Researcher: The target is the ribonuclease VapC22: MKLLLDTHTLLWLVEGDAKLTERAADVVADSEAELFLSPASCWELGIKVGLGKIQLQEPLVDYLHDAVRLYELTVLPIGFAHVARVATLPHHHKDPFDRLLVAQALENGLTLLSGDKQLDAYGVARIW

The starting minibinder is: MNKYEKFAYKLIAKGAPYSDVGMIILYAGEKNPDLVKKIIKKKVKKGRVSEDVLEAFEEIIAN

In silico complex, binder last:
Amino acid sequence: MKLLLDTHTLLWLVEGDAKLTERAADVVADSEAELFLSPASCWELGIKVGLGKIQLQEPLVDYLHDAVRLYELTVLPIGFAHVARVATLPHHHKDPFDRLLVAQALENGLTLLSGDKQLDAYGVARIW
Amino acid sequence: MNKYEKFAYKLIAKGAPYSDVGMIILYAGEKNPDLVKKIIKKKVKKGRVSEDVLEAFEEIIAN
């Protein structure tokens, strides 16, 4: 199963949180799971750290490298096809980071690992 | 001796490489022990870390 993490899921995997469901944890640990991280989520995290909304235990670059190493995440580059897909998405008044994640998931046949039920409006596969 | 020092000594004694996972394994492992244990098992199955890393993790988290 090919899973694309959102920013909150990444934070919950590293920081631990009761909000991470047993189902989400099980699919992440599945031996056949392929886990992807978008630069969009990295950028969103960087904005939140810079605004003081999130404090990390180490510098952001090291945090990202460590999380990628621990969970064996594949960083999925943002290409022109993803950007073009965003332009055609319905306007559900969603966060621009979420819209880009949806576009990447649809273009690459990925399932979102996200607790945000509002993303279902885009017709993207989602597990939580 | 703290958990991180004990973990380091166990891996050094076994000749196991540290570089594959770093200390984040214990940080995340204290927060999500069952998940991180499964992640280490997955890495061992893929041949990416030795079973010594799993054994050391299990010993440290069990205490």
């Amino acid at each position: 199963m090919k899973l694309l993490l959102d920013t909150h899921t990444l934070l919950w995997l590293v920081e631990g949180d009761a909000k991470l469901t047993e189902r989400a944890a099980d699919v992440v640990a599945d031996s056949e799971a392929e886990l992807f991280l978008s630069p969009a989520s990295c950028w969103e995290l960087g904005i939140k750290v810079g605004l003081g909304k999130i404090q990390l235990q180490e510098p952001l670059v090291d945090y990202l490298h460590d999380a990628v190493r621990l969970y064996e995440l594949t960083v999925l580059p943002i290409g022109f096809a993803h950007v073009a897909r965003v332009a055609t998405l319905p306007h559900h008044h969603k966060d621009p980071f979420d819209r880009l994640l949806v576009a990447q998931a649809l273009e690459n046949g990925l399932t979102l690992l996200s607790g945000d039920k509002q993303l279902d409006a885009y017709g993207v596969a989602r597990i939580w | 001796m703290n958990k991180y020092e004990k973990f380091a000594y166990k891996l050094i004694a076994k000749g196991a490489p540290y570089s594959d996972v770093g200390m984040i394994i214990l940080y995340a492992g204290e927060k999500n022990p069952d998940l991180v244990k499964k992640i280490i098992k997955k890495k061992v199955k893929k041949g990416r870390v030795s079973e010594d890393v799993l054994e050391a993790f299990e010993e440290i988290i069990a205490n």

Modeller: All structures and binding effects here are computed, not measured.

Researcher: What happens with binder mutations Ile24 to Val and Asn32 to Ser?

Modeller: The mutant ranks worse than the start. Ile24, in helix 2, rested on target Asp66 and Leu70, while loop residue Asn32 hydrogen-bonded to the backbone of target Trp12 and Leu13. Shorter side chains may not reach, but the mutant cannot be placed reliably.

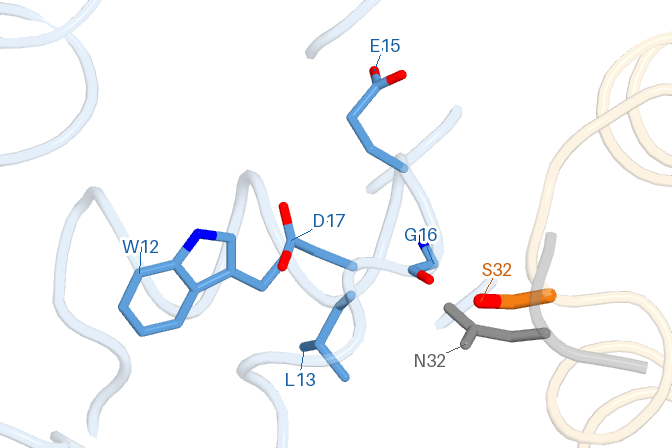
Asn32 to Ser (old side chain gray, new orange) near target Trp12 and Leu13 (blue). Each close-up shows one of several predicted models, with close polar atoms joined by dashes; the discussion ignores those that don't recur across predictions.

Researcher: And Asn32 to Tyr with Arg48 to His?

Modeller: This also ranks worse than the start, with an uncertain binding position. It replaces Asn32's hydrogen-bonding amide and the loop arginine that formed a salt bridge with target Glu72. Either could matter.

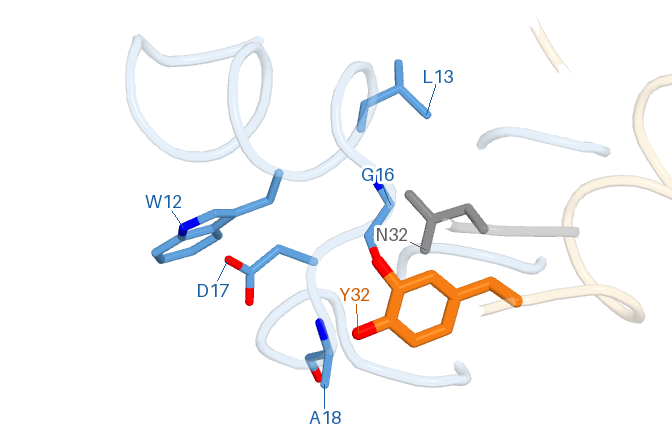
Asn32 to Tyr near target Trp12, Leu13 and Gly16.

Researcher: Asp20 to Met with Asn32 to Asp?

Modeller: The calculation strongly disfavors it. Asp20, in helix 2, only grazed target Arg69. Aspartate at binder position 32 cannot donate hydrogen bonds as asparagine does, a possible cause that no dependable structure confirms.

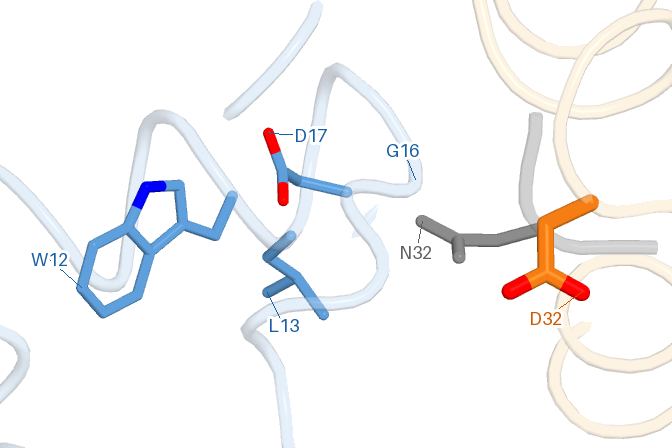
Asn32 to Asp near target Trp12, Leu13 and Asp17.

Researcher: Tyr9 to Phe with Ala62 to Ser?

Modeller: It ranks about level with the start, which stays. These positions, in helices 1 and 4, make no lasting target contact before or after.

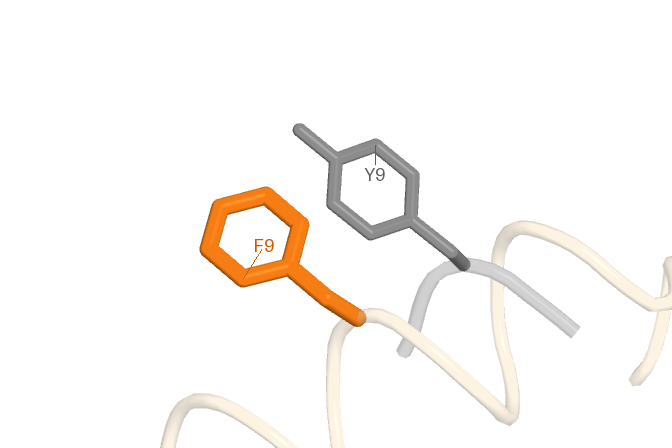
Tyr9 to Phe, with no target residue close enough to draw.

Researcher: What about Ile25 to Lys and Lys38 to Gln?

Modeller: The pair is computed to be unfavorable. Ile25, in helix 2, brushed target Leu70; Lys38, in helix 3, paired with target Asp26 and touched Ala29. Losing that salt bridge may hurt, though the new contacts are unresolved.

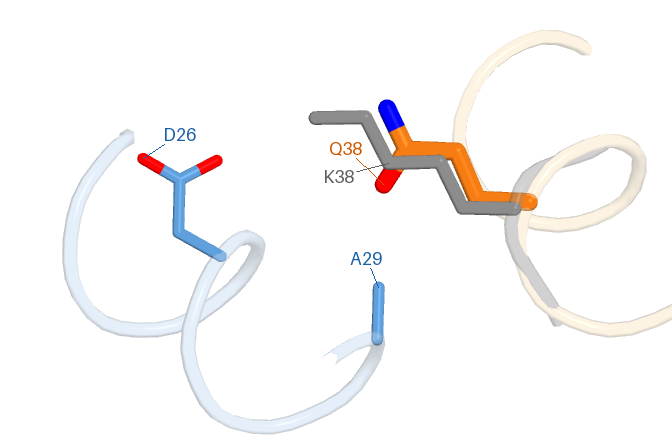
Lys38 to Gln beside target Asp26 and Ala29.

Researcher: Asp20 to Tyr with Lys43 to Met?

Modeller: It ranks far better and becomes the best design so far. Tyr20 lies against target Arg69 and Leu70. Lys43 had bonded to their backbone and paired with target Glu72, whereas Met43 has no steady partner.

The binder also shifts: its Met23 meets target Leu70, its Ile24 trades target Asp66 for Tyr71, and its Tyr27 hydrogen-bonds to target Glu58, while helix 3 loses some packing. A better seat for helix 2 may explain the gain, but neither mutation can be credited alone.

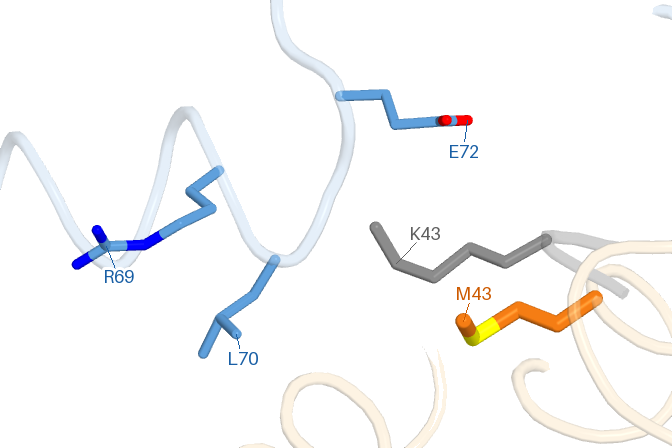
Lys43 to Met with target Arg69, Leu70 and Glu72.

Researcher: Keeping both, what about binder Leu35 to Val and Lys42 to Arg?

Modeller: That ranks far worse. In helix 3, Leu35 nestled among target Leu13, Leu20 and Ala25, and Lys42 bonded to target Val28's backbone while lying along Ala29 to Ser31. Valine may underfill the hydrophobic patch, or arginine fit poorly; no clear arrangement emerges.

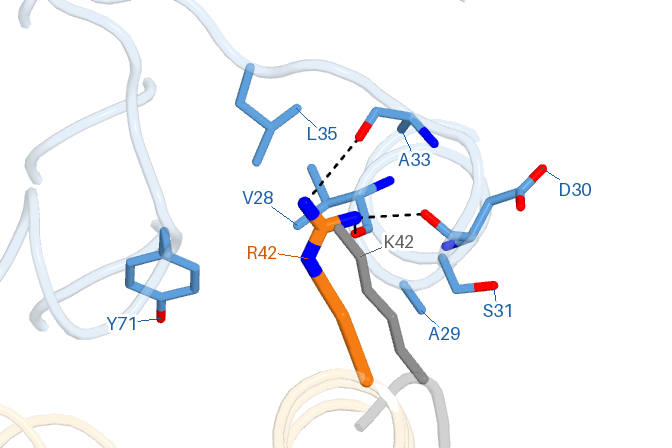
Lys42 to Arg near target Val28, Ala29, Asp30 and Ser31.

Researcher: Met23 to His with Asn32 to Gln?

Modeller: It is computed to be strongly unfavorable. Met23, in helix 2, touched target Asp66 and Leu70, and Asn32 had moved to bond with target Gly16's backbone. A rigid ring or longer amide might disrupt these fits, but the mutant's placement is uncertain.

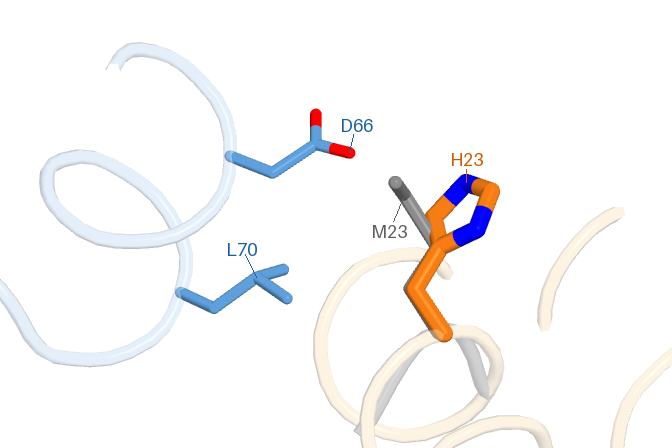
Met23 to His, overlaid on the earlier pose, near target Asp66 and Leu70.

Researcher: Tyr27 to Met with Arg48 to His?

Modeller: The calculation heavily disfavors this. Tyr27, in helix 2, contacted target Val14, Tyr63 and Leu70 and hydrogen-bonded to Glu58 and Asp66; methionine keeps only the Val14 contact. His48 offers target Glu72 a hydrogen bond instead of a salt bridge. Both losses plausibly contribute.

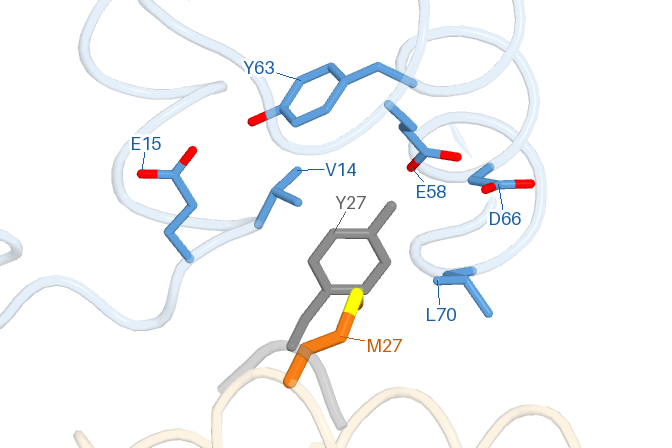
Tyr27 to Met among target Val14, Glu58, Tyr63 and Asp66.

Researcher: Tyr20 to Leu with Tyr27 to Lys?

Modeller: The ranking is essentially unchanged, so neither is kept. Leucine preserves the packing against target Arg69 and Leu70. Lys27 loses target Val14 and Tyr63 but replaces the hydrogen bonds to Glu58 and Asp66 with salt bridges, which may compensate.

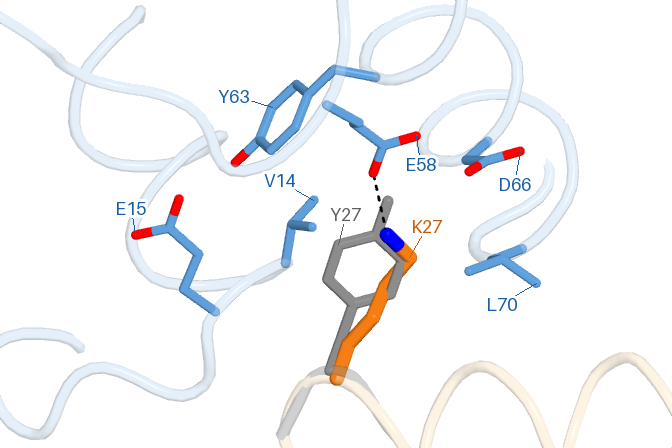
Tyr27 to Lys among target Glu58, Asp66 and Leu70.

Researcher: And Tyr20 to Leu with Arg48 to Gln?

Modeller: This ranks far worse. Leucine again keeps its contacts, but Gln48 hardly reaches target Glu72, and binder Ile24 leaves target Tyr71. Since the previous mutant tolerated leucine, the lost salt bridge is the likelier cause.

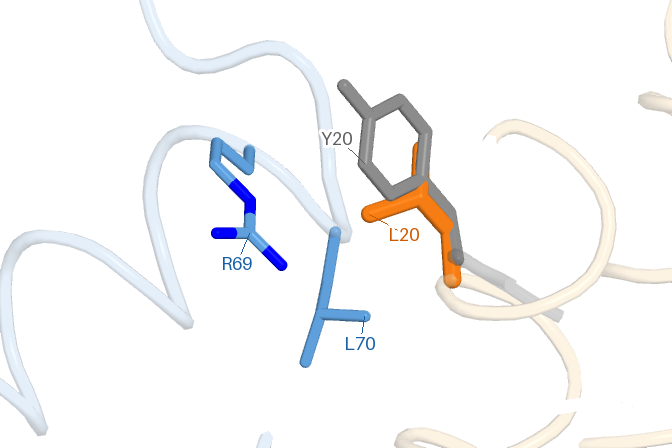
Tyr20 to Leu beside target Arg69 and Leu70.

Researcher: Tyr20 to Asp with Met23 to Lys?

Modeller: The calculation favors it, making it the best design so far. The restored Asp20 retains tyrosine's packing and adds a salt bridge to target Arg69. Lys23 still touches target Leu70 and now pairs with Asp66, while binder Arg48 gains a bond to Leu70's backbone. The complementary charges probably outweigh Lys23's closeness to the positive Arg69.

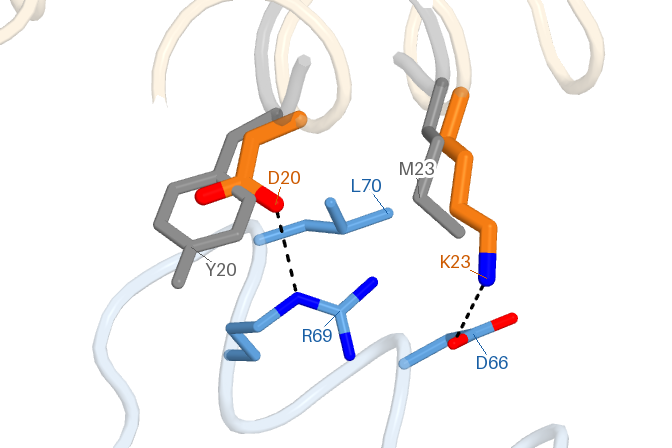
Met23 to Lys and Tyr20 to Asp with target Asp66, Arg69 and Leu70.

Researcher: From that design, Ala28 to Lys with Arg48 to Lys?

Modeller: It ranks far worse, without a trustworthy structure. Ala28, in helix 2, skimmed target Val14 to Gly16, where lysine may be crowded. Lys48 keeps the charge but may not bridge target Glu72 and Leu70 as arginine did.

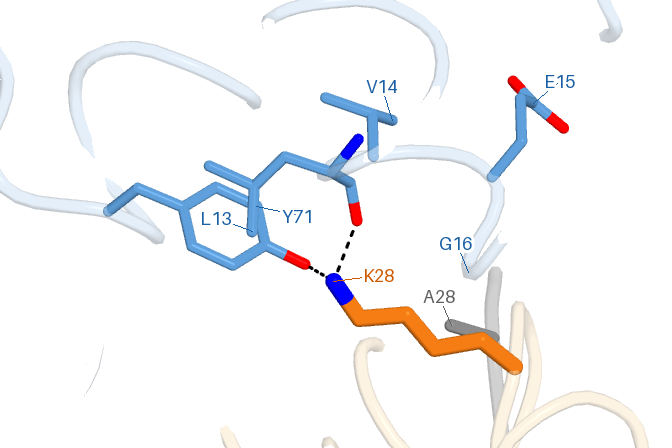
Ala28 to Lys near target Val14, Glu15 and Gly16.

Researcher: Ile24 to Leu with Arg48 to Tyr?

Modeller: This is computed to be highly unfavorable. Leu24 still meets target Leu70. Tyr48 hydrogen-bonds to target Glu72 but loses the salt bridge and backbone bond. Binder Lys23 also loses target Leu70, and binder Tyr27 loses target Val14 and Glu58, so the damage seems distributed.

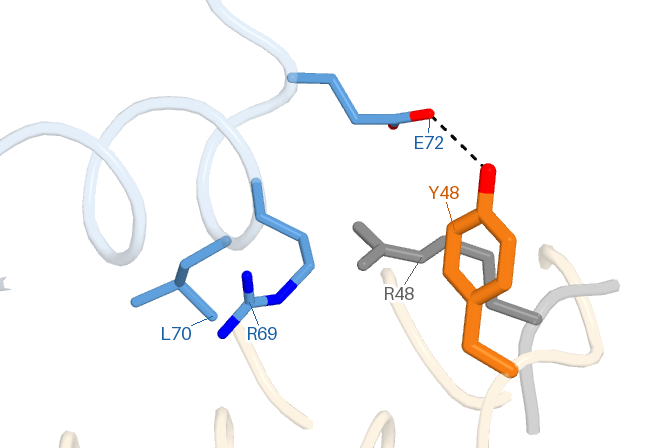
Arg48 to Tyr near target Leu70 and Glu72.

Researcher: Lys46 to Asn with Arg48 to Glu?

Modeller: The calculation strongly disfavors it. Lys46, in helix 3, and Arg48 both paired with target Glu72. Removing both positive charges and adding a negative one likely causes repulsion, although the new geometry is undetermined.

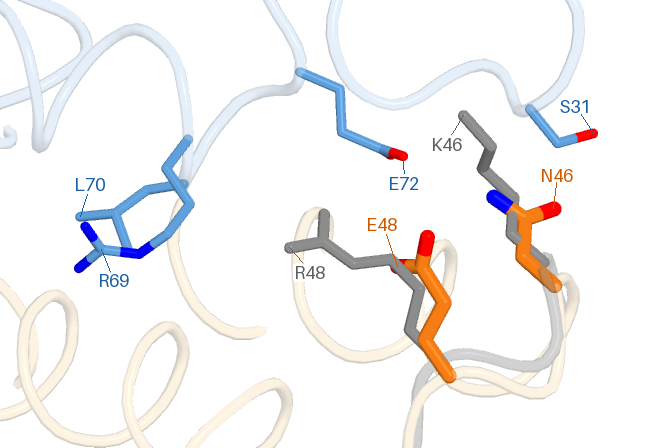
Arg48 to Glu and Lys46 to Asn, overlaid on the earlier pose, near target Ser31 and Glu72.

Researcher: Asp20 to Leu with Ala62 to Ser?

Modeller: It ranks worse. Leucine touches target Asp66, Arg69 and Leu70 but cannot form aspartate's salt bridge, and Ser62 stays outside the interface. Binder Lys23 and Tyr27 lose packing, which new contacts, including Lys23's with target Glu58, apparently fail to offset.

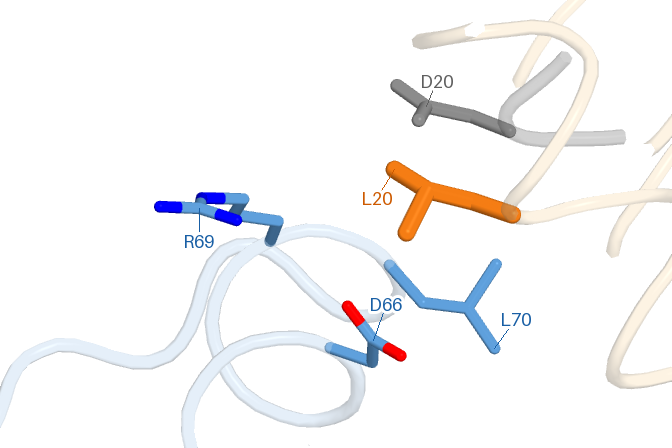
Asp20 to Leu with target Asp66, Arg69 and Leu70.

Researcher: Which design is best overall?

Modeller: The one carrying Met23 to Lys and Lys43 to Met, with Asp20 restored. It ranks far better than the start, and its interface is confidently predicted. Its sequence is: MNKYEKFAYKLIAKGAPYSDVGKIILYAGEKNPDLVKKIIKKMVKKGRVSEDVLEAFEEIIAN

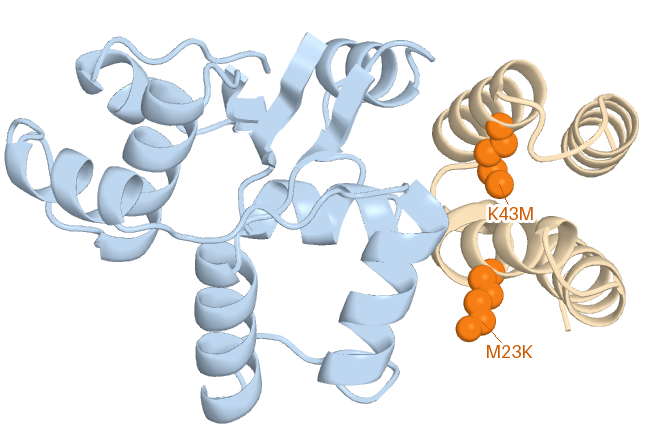
The final complex, target pale blue and binder pale orange, with side chains differing from the start as orange spheres.

Researcher: What does this target want from a binder?

Modeller: The predictions favor hydrophobic packing bordered by matched charges. Binder helix 2 covers target Leu70, helped by nonpolar Ile24. An acid at position 20 suits target Arg69, and lysine at 23 suits Asp66. Position 27 appears to need both packing and a hydrogen-bond donor for target Glu58 and Asp66, as tyrosine or lysine supplies.

Binder Asn32 holds the target backbone at Gly16. In helix 3, Leu35 and Ile39 cover nonpolar surface, Lys38 pairs with target Asp26, and Lys42 bonds to target Val28's backbone. Binder Lys46 and Arg48 meet target Glu72.

The predictions argue against replacing Asn32 or Arg48, since every mutant doing so ranks worse, and suggest caution about shrinking binder Leu35 or enlarging Ala28. Because the mutations come in pairs, these individual preferences remain inferences.